Engineer: The target is a phospholipase/carboxylesterase/thioesterase domain-containing protein, with this sequence: MDTSRLIYLHGLESDSNSGKARQFREWFPGMLTPDFKGSFEERMRQLEPILADKSDWRIIGSSFGGLMGTVHTLNHATQVRKLILLAPALTLPPLASRSDLEPVSVPTILIHGTRDEVVPLEPIREIAQRLFTNLTYHIVEDDHRLHKTLHEMDWETMLA

The starting design is a 91-residue minibinder: MLTREEVKEEIRELMKEAFKSPYEYIRYYALEGLDYLYRKADEIPEEKAEKLLRLALKLMRKLREAKKDPENLEERAYEAVREVVEEVEKL

This is the structural model for those sequences.
Amino acid sequence: MDTSRLIYLHGLESDSNSGKARQFREWFPGMLTPDFKGSFEERMRQLEPILADKSDWRIIGSSFGGLMGTVHTLNHATQVRKLILLAPALTLPPLASRSDLEPVSVPTILIHGTRDEVVPLEPIREIAQRLFTNLTYHIVEDDHRLHKTLHEMDWETMLA
Amino acid sequence: MLTREEVKEEIRELMKEAFKSPYEYIRYYALEGLDYLYRKADEIPEEKAEKLLRLALKLMRKLREAKKDPENLEERAYEAVREVVEEVEKL
């Protein structure tokens, strides 16, 4: 697996030094875990040059980073090999106000905790089912952070 | 002085209040910040726990003010959450 095409998009309150980002770098040396700062639009401007003119991206996005990864994939599906969404914040305006979006067939895995008190399950499931024609949806016994689930998953298989 | 558990209970009450907000950015930013503080309560010394509740209340106040400024809402909400994270990192 080419780890230079693996990228993790952290959430709103974290950065590249948070537990998930460090854990992914430990499991996959060479995986990209950039820092993102600011509003959604600013973060997308930070993401675009990293992904531009390249293909076969495998994107992991957590919460706010899941929103970023989803919007990128909808706009640039041919660049993305696989999308993995951890409790993604898909109800936010950059996506939820867009009823004109064409669904994409990028293989997508969405993981969501039953005890998530930040991002509601049902609206996320409905949005994801509309947007992704190749969706694997996992509801797991965990909270918004998914720390337990992160260590239970076979990431090499999921990212393959 | 509140115990760790009493601080966590107060933060959860704020989360219930935030969950009811019809404003997506306010709801999401509040819940992310409050969830962060709730989890941090288990990671810091007991005598510092009350600071987390004060930060939670400050967060909610700043988000209420950001709601009054829709043109800058997202930026102000982000700054409110970042301030909380930075303060916790000093503990």
């Amino acid at each position: 697996m080419d780890t230079s095409r693996l990228i993790y998009l952290h959430g709103l309150e974290s950065d590249s030094n948070s537990g998930k980002a460090r854990q992914f770098r430990e499991w996959f040396p060479g995986m990209l875990t950039p820092d993102f700062k600011g509003s959604f639009e600013e973060r997308m401007r930070q993401l675009e040059p990293i992904l531009a003119d390249k293909s076969d991206w495998r994107i992991i996005g957590s919460s706010f980073g899941g929103l970023m990864g989803t919007v990128h994939t909808l706009n640039h599906a041919t660049q993305v090999r696989k999308l993995i969404l951890l409790a993604p914040a898909l109800t936010l305006p950059p996506l939820a106000s867009r009823s004109d979006l064409e669904p994409v067939s990028v293989p997508t895995i969405l993981i969501h905790g039953t005890r998530d008190e930040v991002v509601p399950l049902e609206p996320i499931r409905e949005i994801a089912q509309r947007l992704f024609t190749n969706l694997t949806y996992h509801i797991v016994e965990d909270d918004h952070r998914l720390h337990k689930t992160l260590h239970e998953m076979d990431w090499e298989t999921m990212l393959a | 002085m509140l115990t760790r558990e009493e601080v966590k209970e107060e933060i959860r009450e704020l989360m219930k209040e935030a969950f009811k907000s019809p404003y997506e950015y306010i709801r999401y930013y509040a819940l992310e910040g409050l969830d962060y503080l709730y989890r941090k309560a288990d990671e810091i010394p007991e005598e510092k726990a009350e600071k987390l509740l004060r930060l939670a209340l400050k967060l909610m106040r700043k988000l209420r003010e950001a709601k009054k400024d829709p043109e800058n809402l997202e930026e102000r909400a982000y700054e409110a959450v970042r301030e909380v994270v930075e303060e916790v990192e000093k503990l």

Where does it sit?

Analyst: Binder helix 2 lies across a hydrophobic patch formed by target L12, F64, A89, L92 and V118, and reaches the target's polar S63, H144 and R145. Helix 4 meets target G38, S39 and F40, while binder R12 in helix 1 pairs with target E117. These structures and the effects on binding, however plausible, are computed rather than measured.

Engineer: Binder E24, in a loop, hydrogen-bonds to target T91. Binder E32, in helix 2, hydrogen-bonds to target S63 and H144 and forms a salt bridge with R145. What's E24->Q/E32->R likely to do to binding?

Analyst: Likely diminish it greatly. No reliable bound arrangement emerges. Arginine at 32 would plausibly repel target R145, though the two substitutions can't be judged separately.

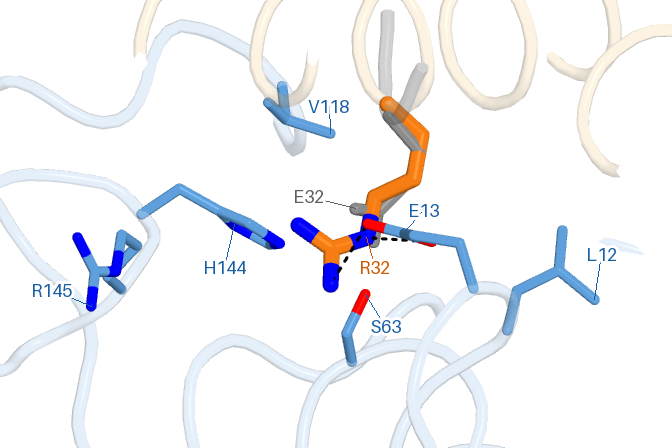
Binder E32->R beside target S63, H144 and R145, with the old side chain gray, the new one orange and target residues blue. The close-ups each come from a single predicted structure, whose polar contacts are dashed; the discussion ignores those that don't recur across predictions.

Engineer: Binder Y28, in helix 2, nestles among target L12, F64, A89, L92, V118 and V119, hydrogen-bonding to S63 and the F64 backbone. Is Y28->A predicted to outperform the starting design?

Analyst: No, it underperforms badly, and its placement becomes uncertain. Alanine presumably leaves the pocket empty, with neither a ring for the hydrophobic walls nor a hydroxyl for the polar partners.

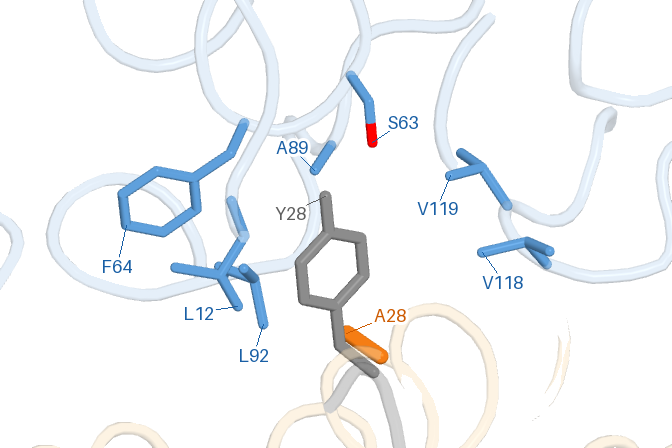
Binder Y28->A among target L12, S63, F64, A89, L92 and V118.

Engineer: Binder V81, in helix 4, only grazes target E13. Is it true that V81->K would leave binding unaffected?

Analyst: No, predicted binding drops sharply. The lysine merely brushes target L12 and E13, while binder E32 loses its hydrogen bonds to target S63 and H144. The longer side chain may disturb how helix 2 sits.

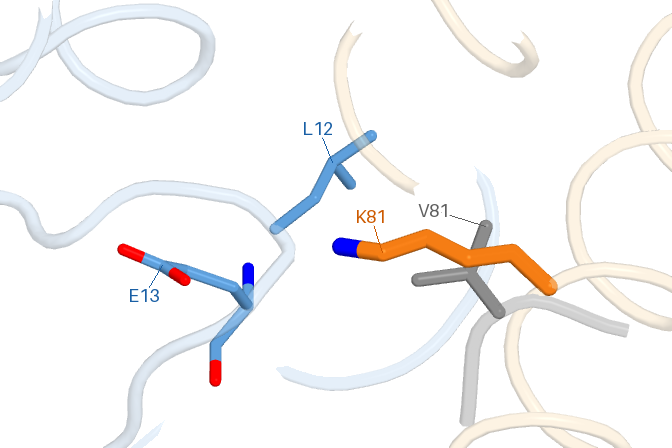
Binder V81->K near target L12 and E13.

Engineer: Binder L31, in helix 2, rests against target V118. How does L31->F change affinity?

Analyst: It probably lowers it a great deal, and the model offers no dependable complex. The rigid ring may be too bulky for the space leucine occupies.

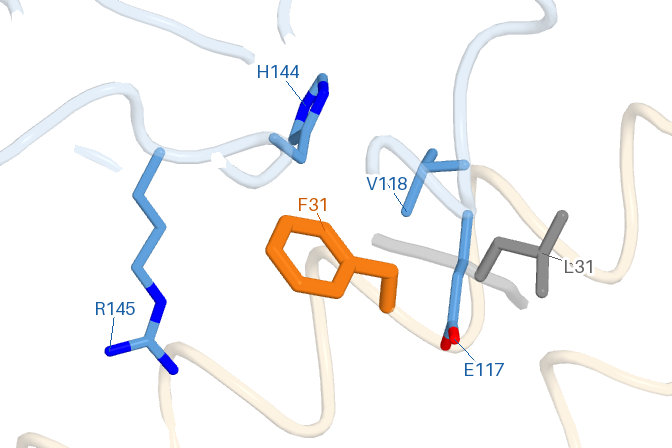
Binder L31->F with target E117, V118, H144 and R145.

Engineer: Binder R82, in helix 4, lightly touches target E13 and S14. Does R82->E weaken binding?

Analyst: Yes, it's predicted to. The glutamate finds no lasting partner, binder E24 loses its bond to target T91, and binder Y28 loses contact with target L12 and V119. Added negative charge near target E13 might shift the binder.

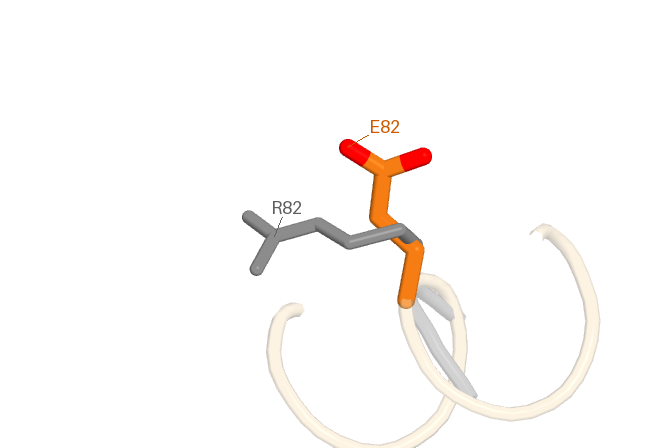
Binder R82->E, with the old binder overlaid on the new pose and no target residue close enough to draw.

Engineer: Binder Y38, in helix 2, has no consistent contact with the target. What's Y38->R likely to do to binding?

Analyst: Likely enhance it. The modelled arginine forms a salt bridge with target E117, so a long, positive side chain seems to put an idle position to use. This variant becomes the current lead.

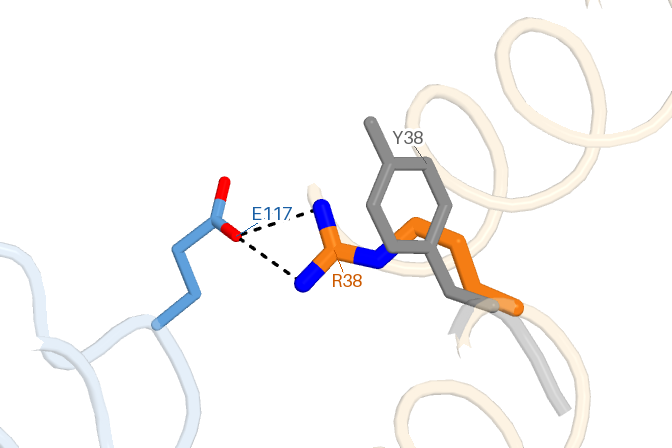
Binder Y38->R beside target E117.

Engineer: Besides its polar bonds, binder E32 lies against target L12 and V118, close to the like-charged E13. Does the E32->Y variant outperform the current lead?

Analyst: No, it's expected to bind far more weakly. Tyrosine keeps the hydrophobic contacts and hydrogen-bonds to the backbone of target L12 and E13, but gives up the bonds to S63, H144 and R145. Binder D35 also loses its salt bridge to target R145. The carboxylate's network appears to be worth more than the new contacts.

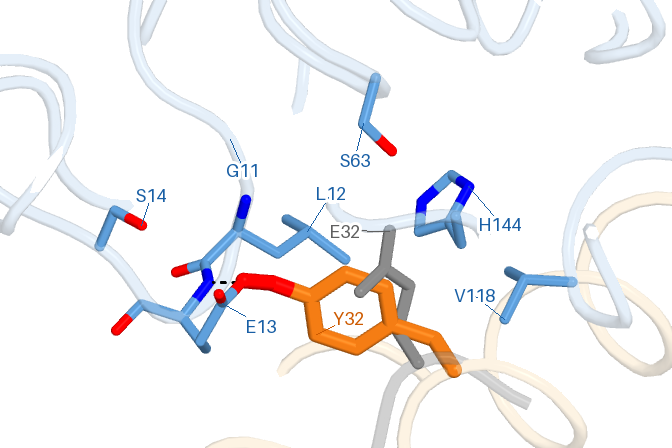
Binder E32->Y among target L12, E13, S63, V118 and H144.

Engineer: In the current lead, binder E24 touches target T91 and L92 and hydrogen-bonds to T91, while binder R82 has no stable partner. Would E24->R/R82->I leave binding unaffected?

Analyst: No, computed binding falls steeply. The new arginine lies against target A96 instead, and the isoleucine just skims target L12. Losing the loop's hydrogen bond may contribute, but either substitution could be responsible.

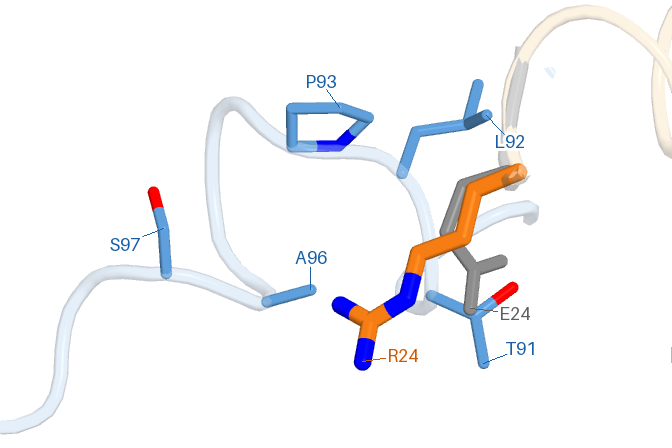
Binder E24->R near target T91, L92, P93 and A96.

Engineer: Binder R39, in helix 2, pairs with target D143 but presses against the positive R145. Binder Y78, in helix 4, touches target G38 and hydrogen-bonds to its backbone. How does R39->D/Y78->D change affinity?

Analyst: It raises predicted affinity. Binder D39 still touches target R145 and hydrogen-bonds to H147. Binder D78 keeps the contacts with target G38 and adds a salt bridge to R43. Binder E32 also gains contact with target H144 and a backbone hydrogen bond to R145, though binder Y28 loses target V119. Both acids plausibly suit their basic neighbours, but the credit can't be divided. They join Y38->R in the current lead.

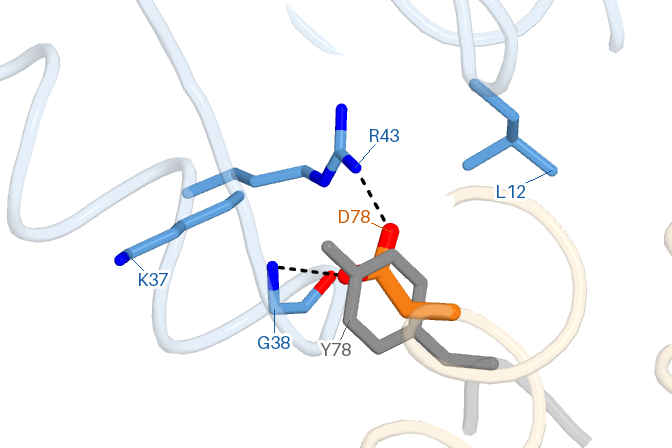
Binder Y78->D with target L12, K37, G38 and R43.

Engineer: Binder L31 still touches target V118, and binder E32 bonds to target S63, H144 and R145. Does L31->T/E32->D weaken binding?

Analyst: Yes, in the prediction it does. Threonine retains target V118, and aspartate retains R145 but loses S63, H144, L12 and V118. Being one carbon shorter, the acid probably can't span the site, although threonine may share the blame.

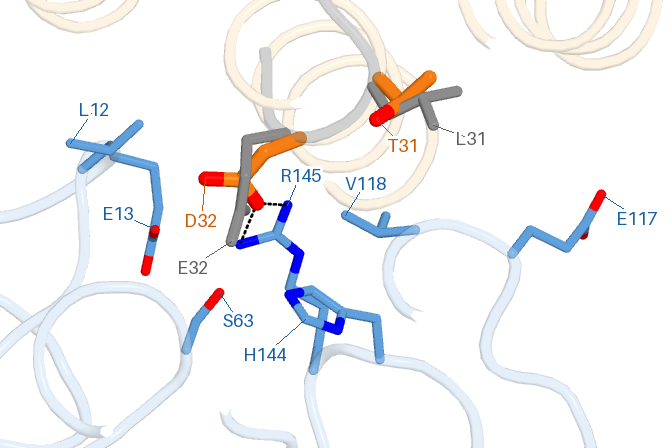
Binder L31->T/E32->D near target S63, V118, H144 and R145.

Engineer: Binder D35, in helix 2, touches target V118 and forms a salt bridge with R145, while binder D78 bonds to target G38 and R43. What's D35->E/D78->R likely to do to binding?

Analyst: Likely diminish it severely. In the model, binder E35 touches target V118 and H144 but loses the salt bridge. Binder R78 lies along target G38 and S39 without either former bond. Placing a positive charge near target R43 is a plausible cost, though it isn't isolated here.

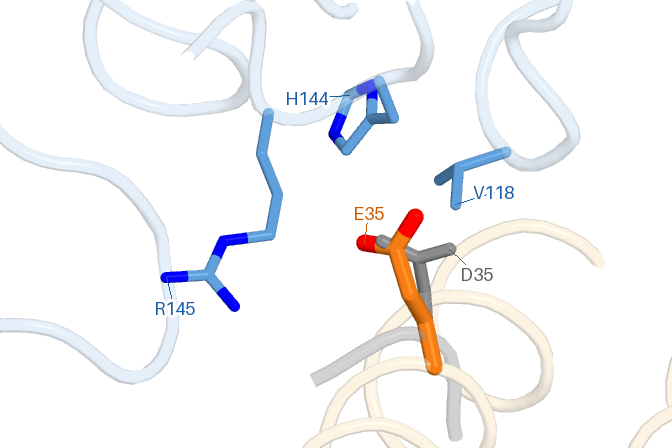
Binder D35->E beside target V118, H144 and R145.

Engineer: Binder E75, in helix 4, makes no regular target contact. Does D35->E/E75->K, with the same change beside target R145, outperform the current lead?

Analyst: No, it's predicted to underperform. Here binder E35 keeps the salt bridge to target R145 but approaches the negative D143, and binder D39 loses its bond to target H147. The lysine only grazes target S39 and E42. Both variants carrying E35 fall behind, which hints that the shorter acid fits better, but neither tests it alone.

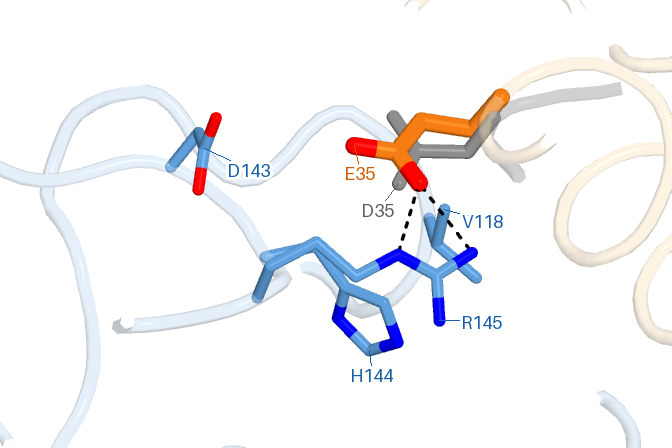
Binder D35->E with target V118, D143, H144 and R145.

Engineer: Binder Y36, in helix 2, leans on target E13. Is it true that Y36->W would leave binding unaffected?

Analyst: Yes, predicted binding is essentially unaffected. Tryptophan touches target E13 and R145, while binder E24 loses contact with target P93. There seems to be room for a larger ring without any net benefit, so the current lead keeps tyrosine.

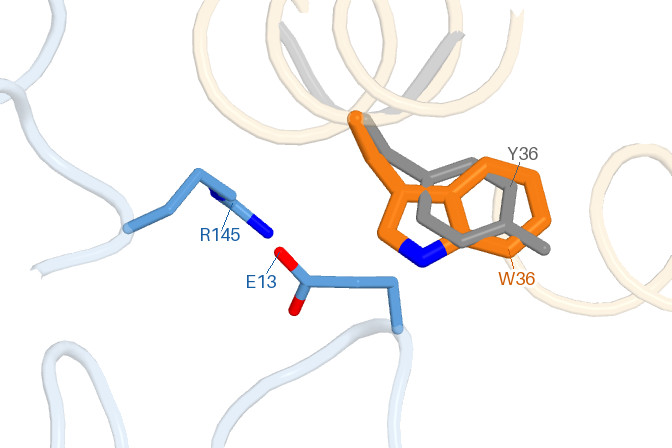
Binder Y36->W near target E13 and R145.

Engineer: Binder R38 pairs with target E117. How does R38->Y change affinity?

Analyst: It's expected to lower it greatly. Tyrosine again finds no steady partner. Target R145 gains a salt bridge with binder D39 but loses its bonds to binder E32. Together with the earlier gain, this suggests that the arginine's salt bridge helps hold helix 2 in place.

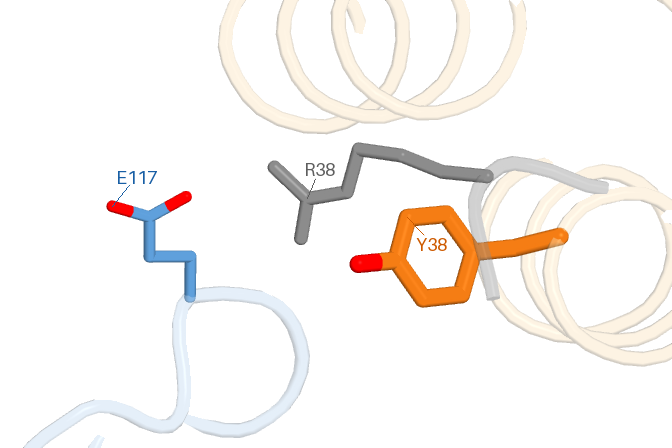
Binder R38->Y beside target E117.

Engineer: Binder F19, in helix 1, has no persistent contact with the target. Does F19->A weaken binding?

Analyst: No, modelled binding looks unaffected. Alanine makes no lasting contact either, so the position probably adds little to the interface. The substitution isn't carried forward.

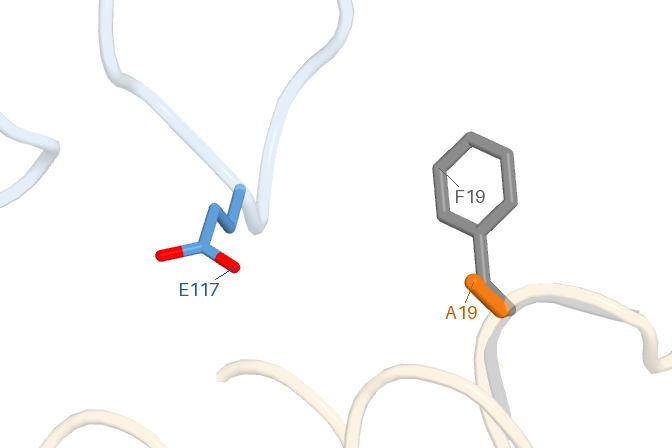
Binder F19->A with target E117.

Engineer: Binder Y29, in helix 2, sits against target L12. What's Y29->I likely to do to binding?

Analyst: Likely diminish it sharply. The modelled isoleucine still touches target L12, but binder E24 and Y25 lose target P93, and binder E74 loses target S39. The ring may act as a prop that positions both sides of the interface.

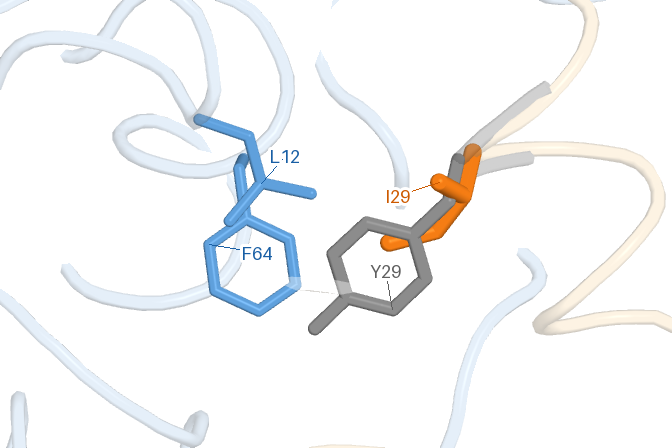
Binder Y29->I near target L12 and F64.

Engineer: At that same contact with target L12, does the Y29->L variant outperform the current lead?

Analyst: No, its predicted binding is far weaker. Leucine scarcely reaches target L12, and the same contacts with target P93 and S39 disappear, although binder E24 regains its bond to target T91. Leucine suits helices well, so the missing tyrosine shape is a likelier explanation for both results than helix stability.

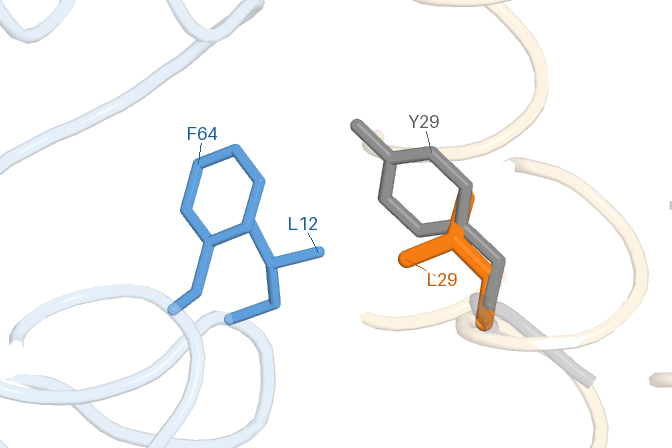
Binder Y29->L near target L12 and F64.

Engineer: Binder E74, in helix 4, touches target S39 and hydrogen-bonds to the F40 backbone. Would E74->W leave binding unaffected?

Analyst: No, a large drop is predicted. Tryptophan still touches target S39, but the hydrogen bond is gone. A carboxylate can accept a bond from a backbone amide whereas an indole cannot, which probably explains the loss.

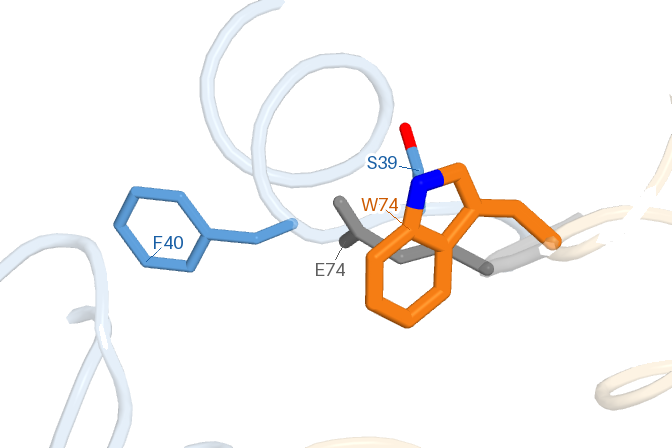
Binder E74->W beside target S39 and F40.

Engineer: Which design comes out best overall?

Analyst: The one carrying Y38->R/R39->D/Y78->D. It is predicted to bind far better than the start, and its interface is modelled with confidence. Its sequence is: MLTREEVKEEIRELMKEAFKSPYEYIRYYALEGLDYLRDKADEIPEEKAEKLLRLALKLMRKLREAKKDPENLEERADEAVREVVEEVEKL

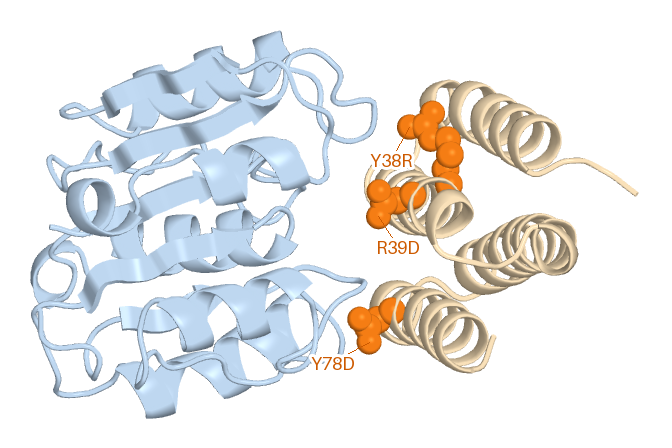
The whole final complex, with the target pale blue, the binder pale orange and the side chains that differ from the start as orange spheres.

Engineer: So what does this target want from a binder?

Analyst: The predictions favor a closely fitted core on helix 2. Binder Y28 fills the hydrophobic pocket and supplies hydrogen bonds, binder Y29 covers target L12, and binder L31 meets target V118. Position 32 appears to need glutamate's charge and reach to link target S63, H144 and R145.

Around that core they favor complementary charges: binder R38 for target E117, short acids at binder 35 and 39 beside target R145, and binder D78 for target R43, with binder E74 bonding to the target F40 backbone. The evidence for 35, 39 and 78 comes only from paired substitutions.

They disfavor alanine at binder 28, isoleucine or leucine at 29, rings at 31, 32 or 74, lysine at 81 and glutamate at 82. Positive charges facing the target's arginines also look risky. Alanine at binder 19 and tryptophan at 36 are tolerated, with no expected gain.